Scientist: The target is a cyclic-phosphate processing receiver domain-containing protein from Bacillaceae: MEKISVFLDDIREAPDGYVLAETMDECLNLLKNFEIEHLSLDHDLLNNTRNGTMLVEIMVSEKLFANRITIHSANSVRLRECTIP

The starting minibinder is: MPKKTIILEIESNASEEEAEEIRKEIEEALKENPSIVDVIKSMIRAVPRAKGKKKTLLRFEFEV

Backbone model:
Amino acid sequence: MEKISVFLDDIREAPDGYVLAETMDECLNLLKNFEIEHLSLDHDLLNNTRNGTMLVEIMVSEKLFANRITIHSANSVRLRECTIP
Amino acid sequence: MPKKTIILEIESNASEEEAEEIRKEIEEALKENPSIVDVIKSMIRAVPRAKGKKKTLLRFEFEV
């Protein structure tokens, strides 16, 4: 069975060797169709939506796990720091 | 069949001091919460505002 790695982020490009999912629905579809070696989840996506933990709850209820799950952070704060007067 | 272990990681721009605080929070969650959902929720809440210049990786193991 083919194993892939998934990068869930609606802003950034996926790292080399990763399949990009821009939405939670895309991420779930990949989890259902492939074995996942590494699942990297955008913290801002998980934290800023009313359904932020729903993805994880569905993963558990359907037993769709990855061998390694990372919550990665965005660097958008760096752009605001560059504008400090 | 052997137990499956999932590696859980937090990528953060936290200082070393902040990272240690986050590590303690997640370790307590791992002891108190048998559900991976609750652990991941704790991880999401524990990520501080990005202040550092350098990413720090925190790694945990969860058995399912």

All structures and effects on binding here are computed predictions, not measurements.

What does p.Lys4Arg/p.Ile40Val do to the binder?

Colleague: It ranks lower than the starting design. Lys4, on the first strand, grazes target Asn67, while Ile40, on the second helix, rests against target Val56. Valine may fill that hydrophobic space less well, but the mutant has no reliable placement, so neither substitution can be singled out.

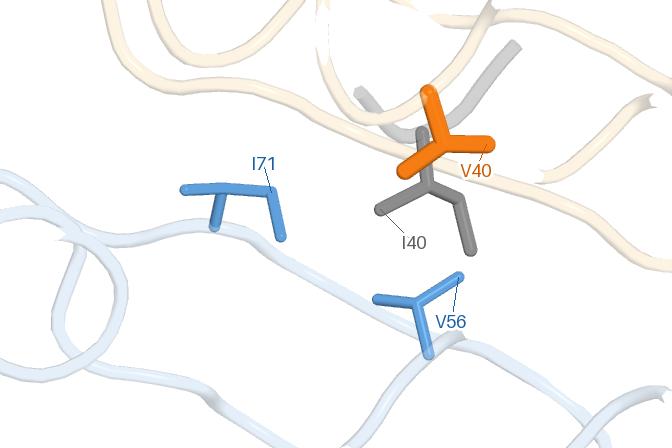
Binder p.Ile40Val beside target Val56 and Ile71, with the old side chain gray, the new one orange and target residues blue. In every panel, a dashed line is a polar contact in that particular model; the text goes by what most predictions agree on, which may be fewer bonds.

Scientist: What about p.Val37Leu/p.Val47Met, both on the second helix?

Colleague: Predicted affinity is about unchanged. Leu37 meets target Val56, Glu57 and Val60, as valine does. The longer Met47 keeps target His43 and also reaches Ile71 and Ser73, but the added contact brings this pair no advantage.

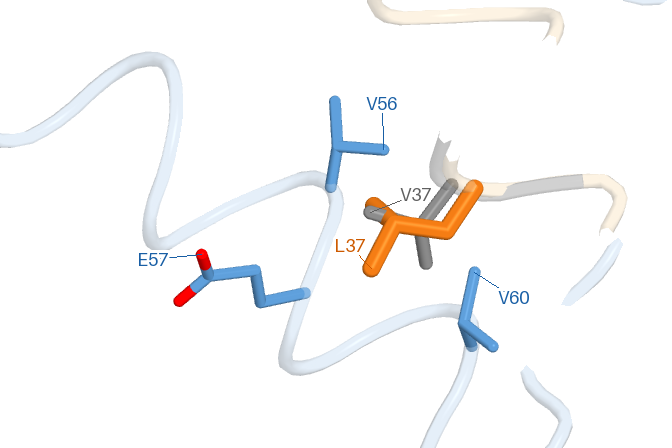
Binder p.Val37Leu with target Val56, Glu57 and Val60.

Scientist: And p.Ile40Leu/p.Lys53Arg?

Colleague: It ranks about level, so the start remains the incumbent. Leucine preserves isoleucine's bulk and its contact with target Val56. At binder loop position 53, neither basic side chain steadily engages the target.

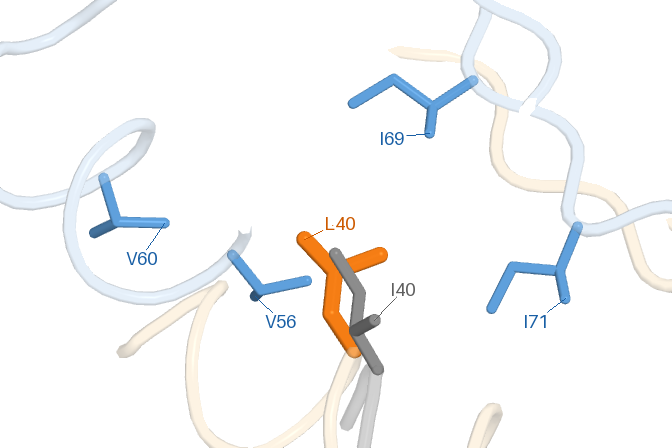
Binder p.Ile40Leu with target Val56, Val60, Ile69 and Ile71.

Scientist: How does p.Glu9Thr/p.Val37Lys fare?

Colleague: Predicted affinity falls sharply, and no dependable complex emerges. Binder Glu9, on the first strand, forms a salt bridge with target Arg68 and a hydrogen bond to target Thr70. Threonine lacks that charge, while Lys37 would bring a charge beside two target valines. Either could be costly.

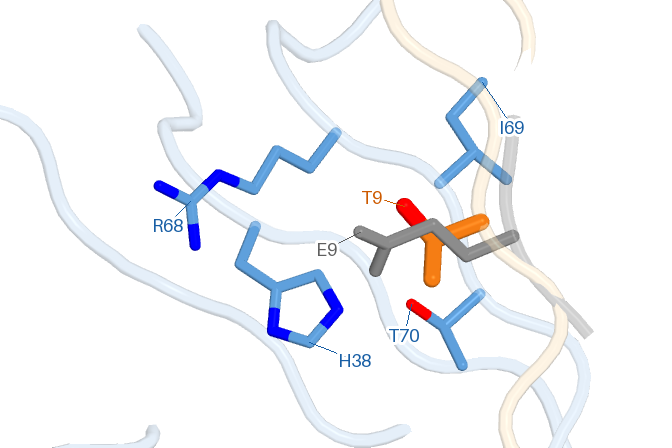
Binder p.Glu9Thr with target His38, Arg68, Ile69 and Thr70.

Scientist: What happens with p.Glu11Leu/p.Val47Met?

Colleague: It ranks higher and becomes the incumbent. Leu11, on the first strand, keeps glutamate's backbone pairing with target Ile71 and contact with His72, extends the pairing to target Ser73 and engages Ser76. Met47 again spreads from target His43 to Ile71 and Ser73. Binder Ser12 and Asn13 gain hydrogen bonds to target Ser73 and Asn75, respectively. Since Met47 brings no benefit alongside Leu37, a closer fit around Leu11 is a plausible explanation, though neither substitution is isolated.

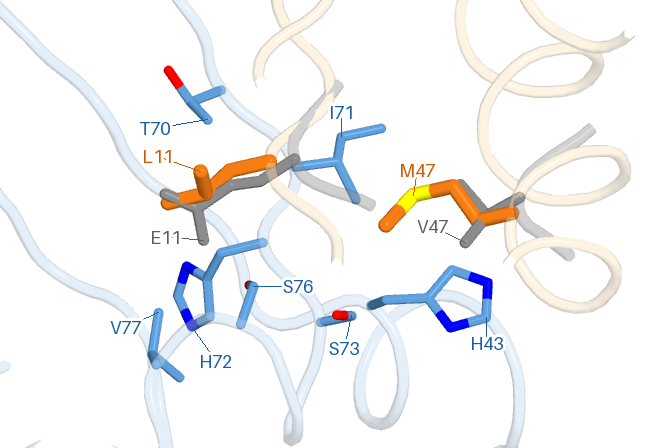
Binder p.Glu11Leu/p.Val47Met with target His43, Ile71, His72, Ser73 and Ser76.

Scientist: From there, what does p.Val37Leu/p.Leu57Arg give?

Colleague: It is expected to be a much weaker binder, with no trustworthy placement. An earlier mutant tolerates Leu37 against target Val56 and Val60, which casts suspicion on binder Arg57. Leu57, on the second strand, has no steady target contact, so a charge there might disturb the binder's own fold.

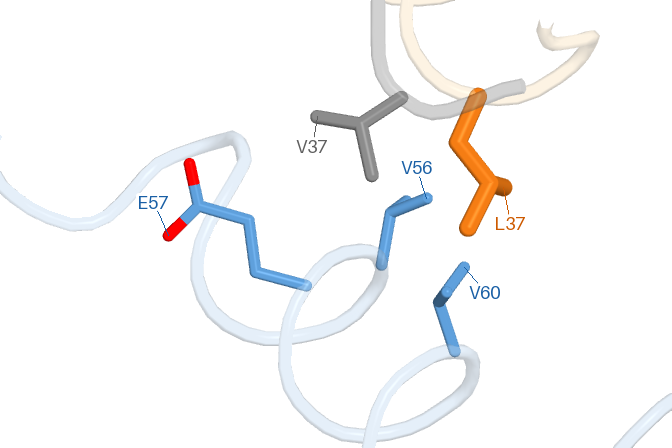
Binder p.Val37Leu, overlaid on the earlier design's pose, with target Val56, Glu57 and Val60.

Scientist: And p.Ile10Leu/p.Asn13Asp, in the first strand?

Colleague: That ranks far lower. Ile10 only brushes target Ile71, whereas Asn13 touches target Asn75 and Ser76 and hydrogen-bonds to the former's backbone. Aspartate's side chain cannot donate a hydrogen bond, and leucine favors strands less than isoleucine. Either might matter, but the mutant's contacts are uncertain.

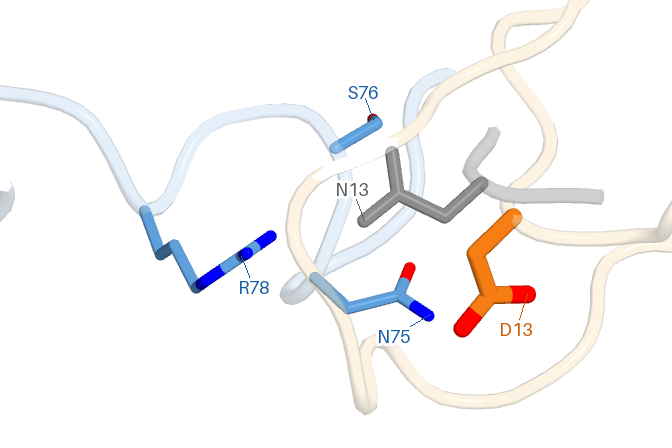
Binder p.Asn13Asp, overlaid on the earlier design's pose, with target Asn75, Ser76 and Arg78.

Scientist: What about p.Glu9Phe/p.Leu11Gln?

Colleague: Predicted affinity falls steeply, leaving no credible binding arrangement. Both original residues pair with the target's backbone at Ile71. Phenylalanine cannot make the salt bridge to target Arg68, and glutamine puts a polar group where leucine lies against target His72 and Ser76.

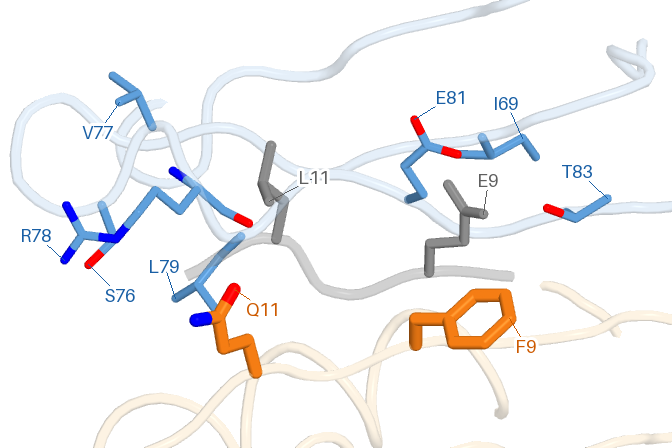
Binder p.Glu9Phe/p.Leu11Gln with target Ile69, Ser76, Val77 and Leu79.

Scientist: How does p.Ile40Val/p.Lys55Asp compare?

Colleague: It ranks far lower. The smaller Val40 still meets target Val56, but Asp55, on the second strand, loses lysine's faint contact with target Ser76. The hydrogen bonds from binder Ser12 and Asn13 also disappear. Reduced bulk or reversed charge may unsettle the fit.

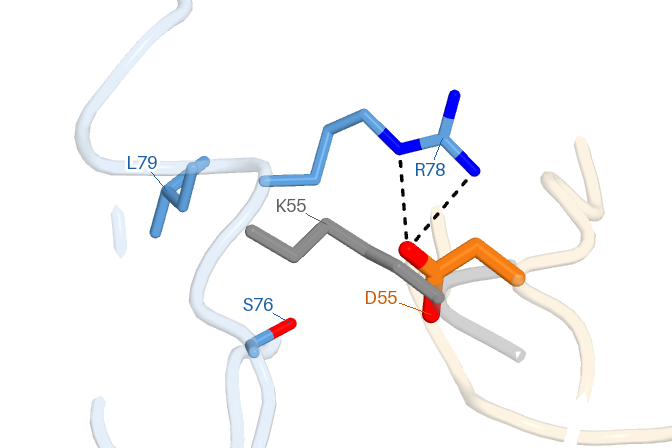
Binder p.Lys55Asp with target Ser76, Arg78 and Leu79.

Scientist: And p.Ile36Leu/p.Pro48Gly, along the second helix?

Colleague: Predicted affinity rises, and both are carried forward. Where Ile36 only skims target Val60, Leu36 settles against Val60 and Phe65. Gly48 gives up most of proline's contact with target His43. Binder Ile40 gains target Ile71, although binder Ser12 loses its hydrogen bond. Leucine's shape may suit the hydrophobic patch, or removing proline may let the helix adjust.

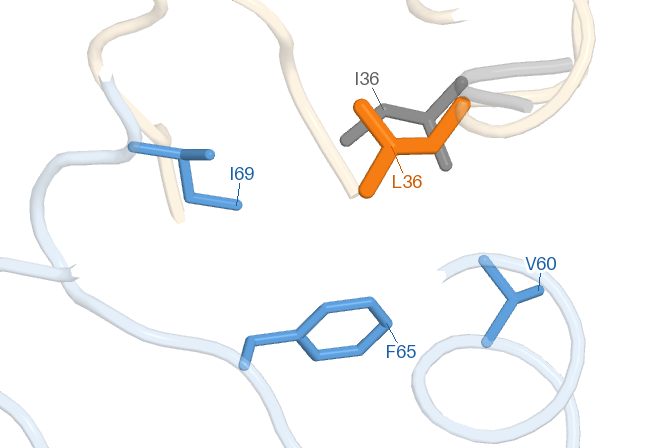
Binder p.Ile36Leu with target Val60, Phe65 and Ile69.

Scientist: What comes of p.Val37Leu/p.Ser42Thr?

Colleague: The ranking hardly moves, so the incumbent stays. Leu37 retains target Val56 and Glu57 but loses Val60, and binder Ile40 slips off target Ile71. Helix position 42 makes no lasting target contact as serine or threonine.

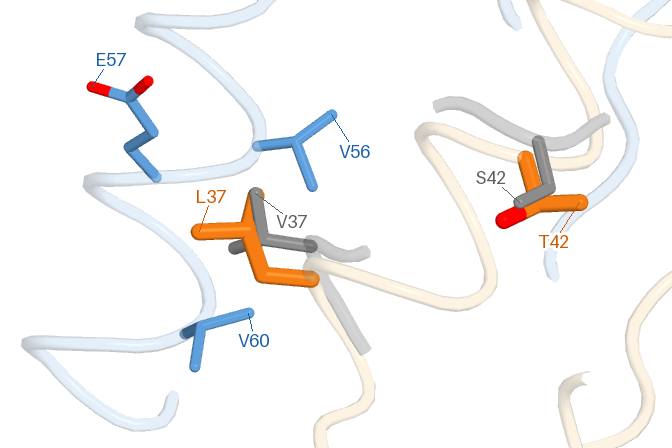
Binder p.Val37Leu/p.Ser42Thr with target Val56, Glu57 and Val60.

Scientist: And p.Glu9Leu/p.Ile10Trp?

Colleague: A far weaker binder is expected, and its position is unresolved. Leucine removes the charge facing target Arg68. Tryptophan adds considerable bulk where isoleucine just grazes target Ile71, possibly crowding the strand.

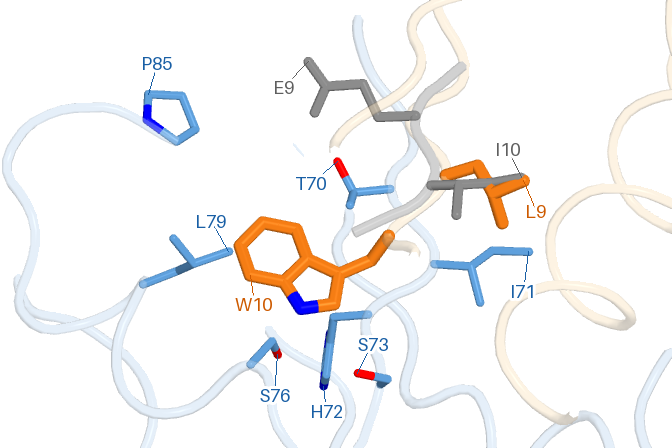
Binder p.Glu9Leu/p.Ile10Trp, overlaid on the earlier design's pose, with target Thr70, Ile71 and His72.

Scientist: How does p.Ile6Met/p.Leu11Phe, in the first strand, fare?

Colleague: Predicted affinity holds about steady, and neither is kept. Met6 lies against target Phe65 and Ile69, like isoleucine. Phe11 preserves the backbone pairing and the contact with target Ser76, while trading target His72 for Thr83. Both sites seem to accept another hydrophobic shape.

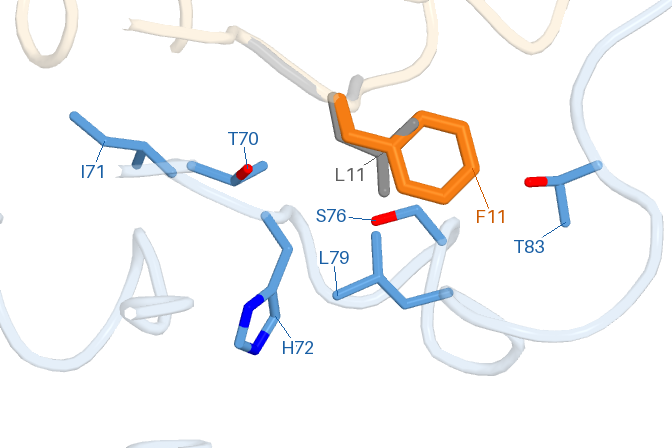
Binder p.Leu11Phe with target Ile71, His72, Ser76 and Thr83.

Scientist: What about p.Glu9Ile/p.Leu57Phe?

Colleague: It ranks far lower, without a reliable complex. Isoleucine suits strands but cannot reproduce glutamate's polar bonds to target Arg68 and Thr70. Phe57 enlarges a residue with no steady target contact. Every Glu9 replacement so far fares badly, suggesting those bonds matter, although each comes with another substitution.

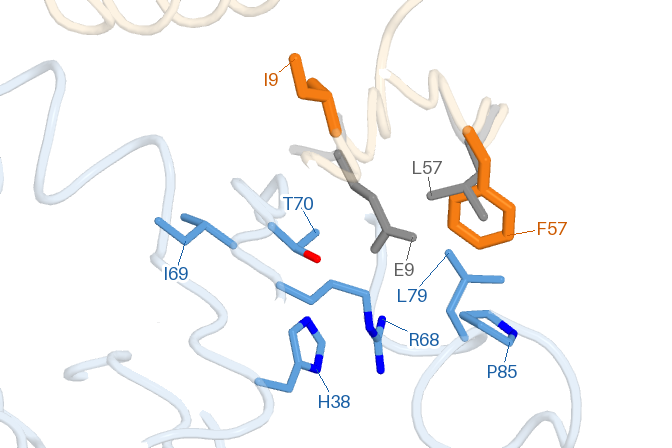
Binder p.Glu9Ile/p.Leu57Phe, overlaid on the earlier design's pose, with target Arg68, Ile69, Thr70 and Leu79.

Scientist: And p.Met1Gly/p.Lys4Arg?

Colleague: This mutant is expected to be a stronger binder and becomes the incumbent. The binder's first residue makes no consistent target contact in either form. Arg4 lightly touches target Phe65 and Ala66 as well as Asn67, which lysine already grazes. Such faint contacts do not clearly explain the gain.

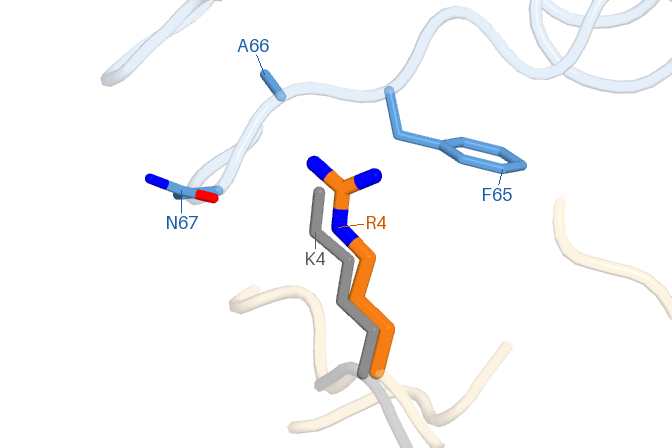
Binder p.Lys4Arg with target Phe65, Ala66 and Asn67.

Scientist: What does p.Leu11Glu/p.Leu36Ile do?

Colleague: Restoring these starting residues ranks lower. Glu11 still pairs with target Ile71 and Ser73 but loses Ser76, and Ile36 merely brushes target Val60 and Phe65. Binder Ile40 and Met47 also lose target Ile71 and His72, respectively. This suggests that at least one of the leucines improves the fit.

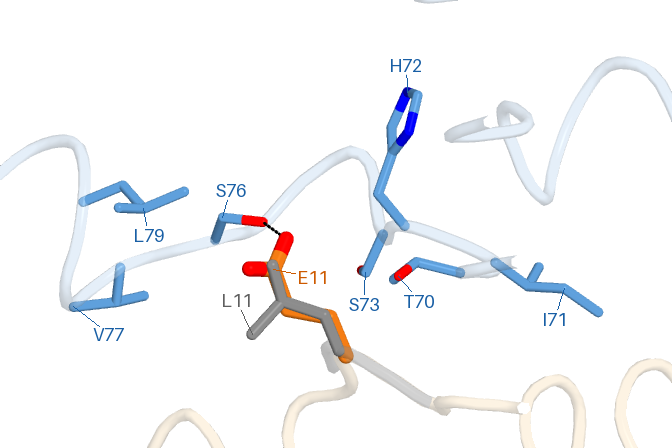
Binder p.Leu11Glu with target Ile71, His72, Ser73 and Ser76.

Scientist: And p.Glu28Arg/p.Asn33Thr?

Colleague: It ranks alongside the incumbent, which stays. Binder positions 28, on the first helix, and 33, in a loop, lack sustained target contact before and after. Elsewhere, binder Asn13 and Met47 regain target Asn75 and Ser73, respectively, while binder Ile40 loses target Ile71.

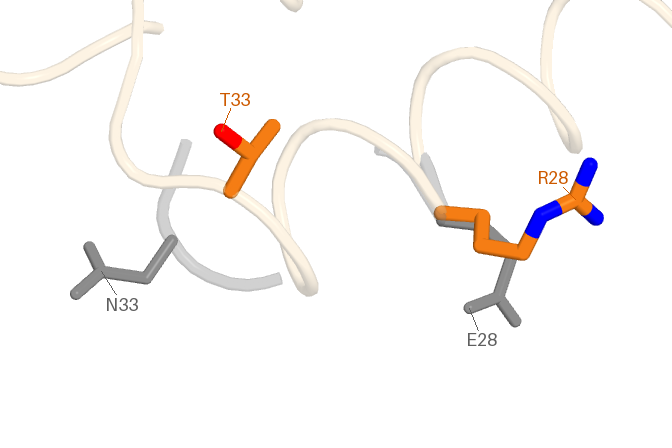
Binder p.Glu28Arg/p.Asn33Thr, with no target residue close enough to be drawn.

Scientist: Which design is best overall?

Colleague: The one carrying p.Met1Gly/p.Lys4Arg/p.Glu11Leu/p.Ile36Leu/p.Val47Met/p.Pro48Gly ranks far higher than the start and has a confidently predicted interface. Its sequence is: GPKRTIILEILSNASEEEAEEIRKEIEEALKENPSLVDVIKSMIRAMGRAKGKKKTLLRFEFEV

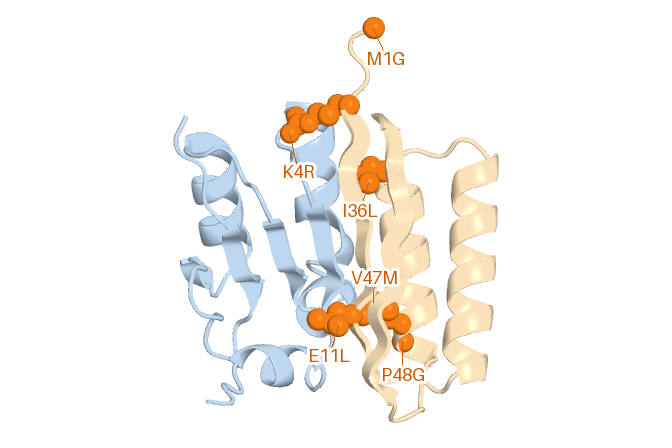
The final complex, with the target pale blue, the binder pale orange and side chains that differ from the start as orange spheres.

Scientist: What does this target want from a binder?

Colleague: The predictions favor a strand whose backbone, at binder positions 7, 9 and 11, pairs with the target from Asn67 to Ser73. It carries glutamate at 9 for target Arg68 and Thr70, hydrophobic residues at 6 and 8 for the target's Phe65 and Ile69 patch, and leucine or phenylalanine at 11 near target Ser76.

They also favor a hydrophobic helix face: Leu36 against target Val60 and Phe65, valine or leucine at 37 and isoleucine or leucine at 40 against target Val56, and binder Met43, Ile44 and Met47 over the region around target His43 and Ile71.

Because substitutions come in pairs, the warnings are tentative. Above all, the predictions discourage replacing binder Glu9. They also argue against valine at 40, lysine at 37, aspartate at 13 or 55, glutamate or glutamine at 11, and changing binder Ile10 or Leu57, even though those two make little target contact.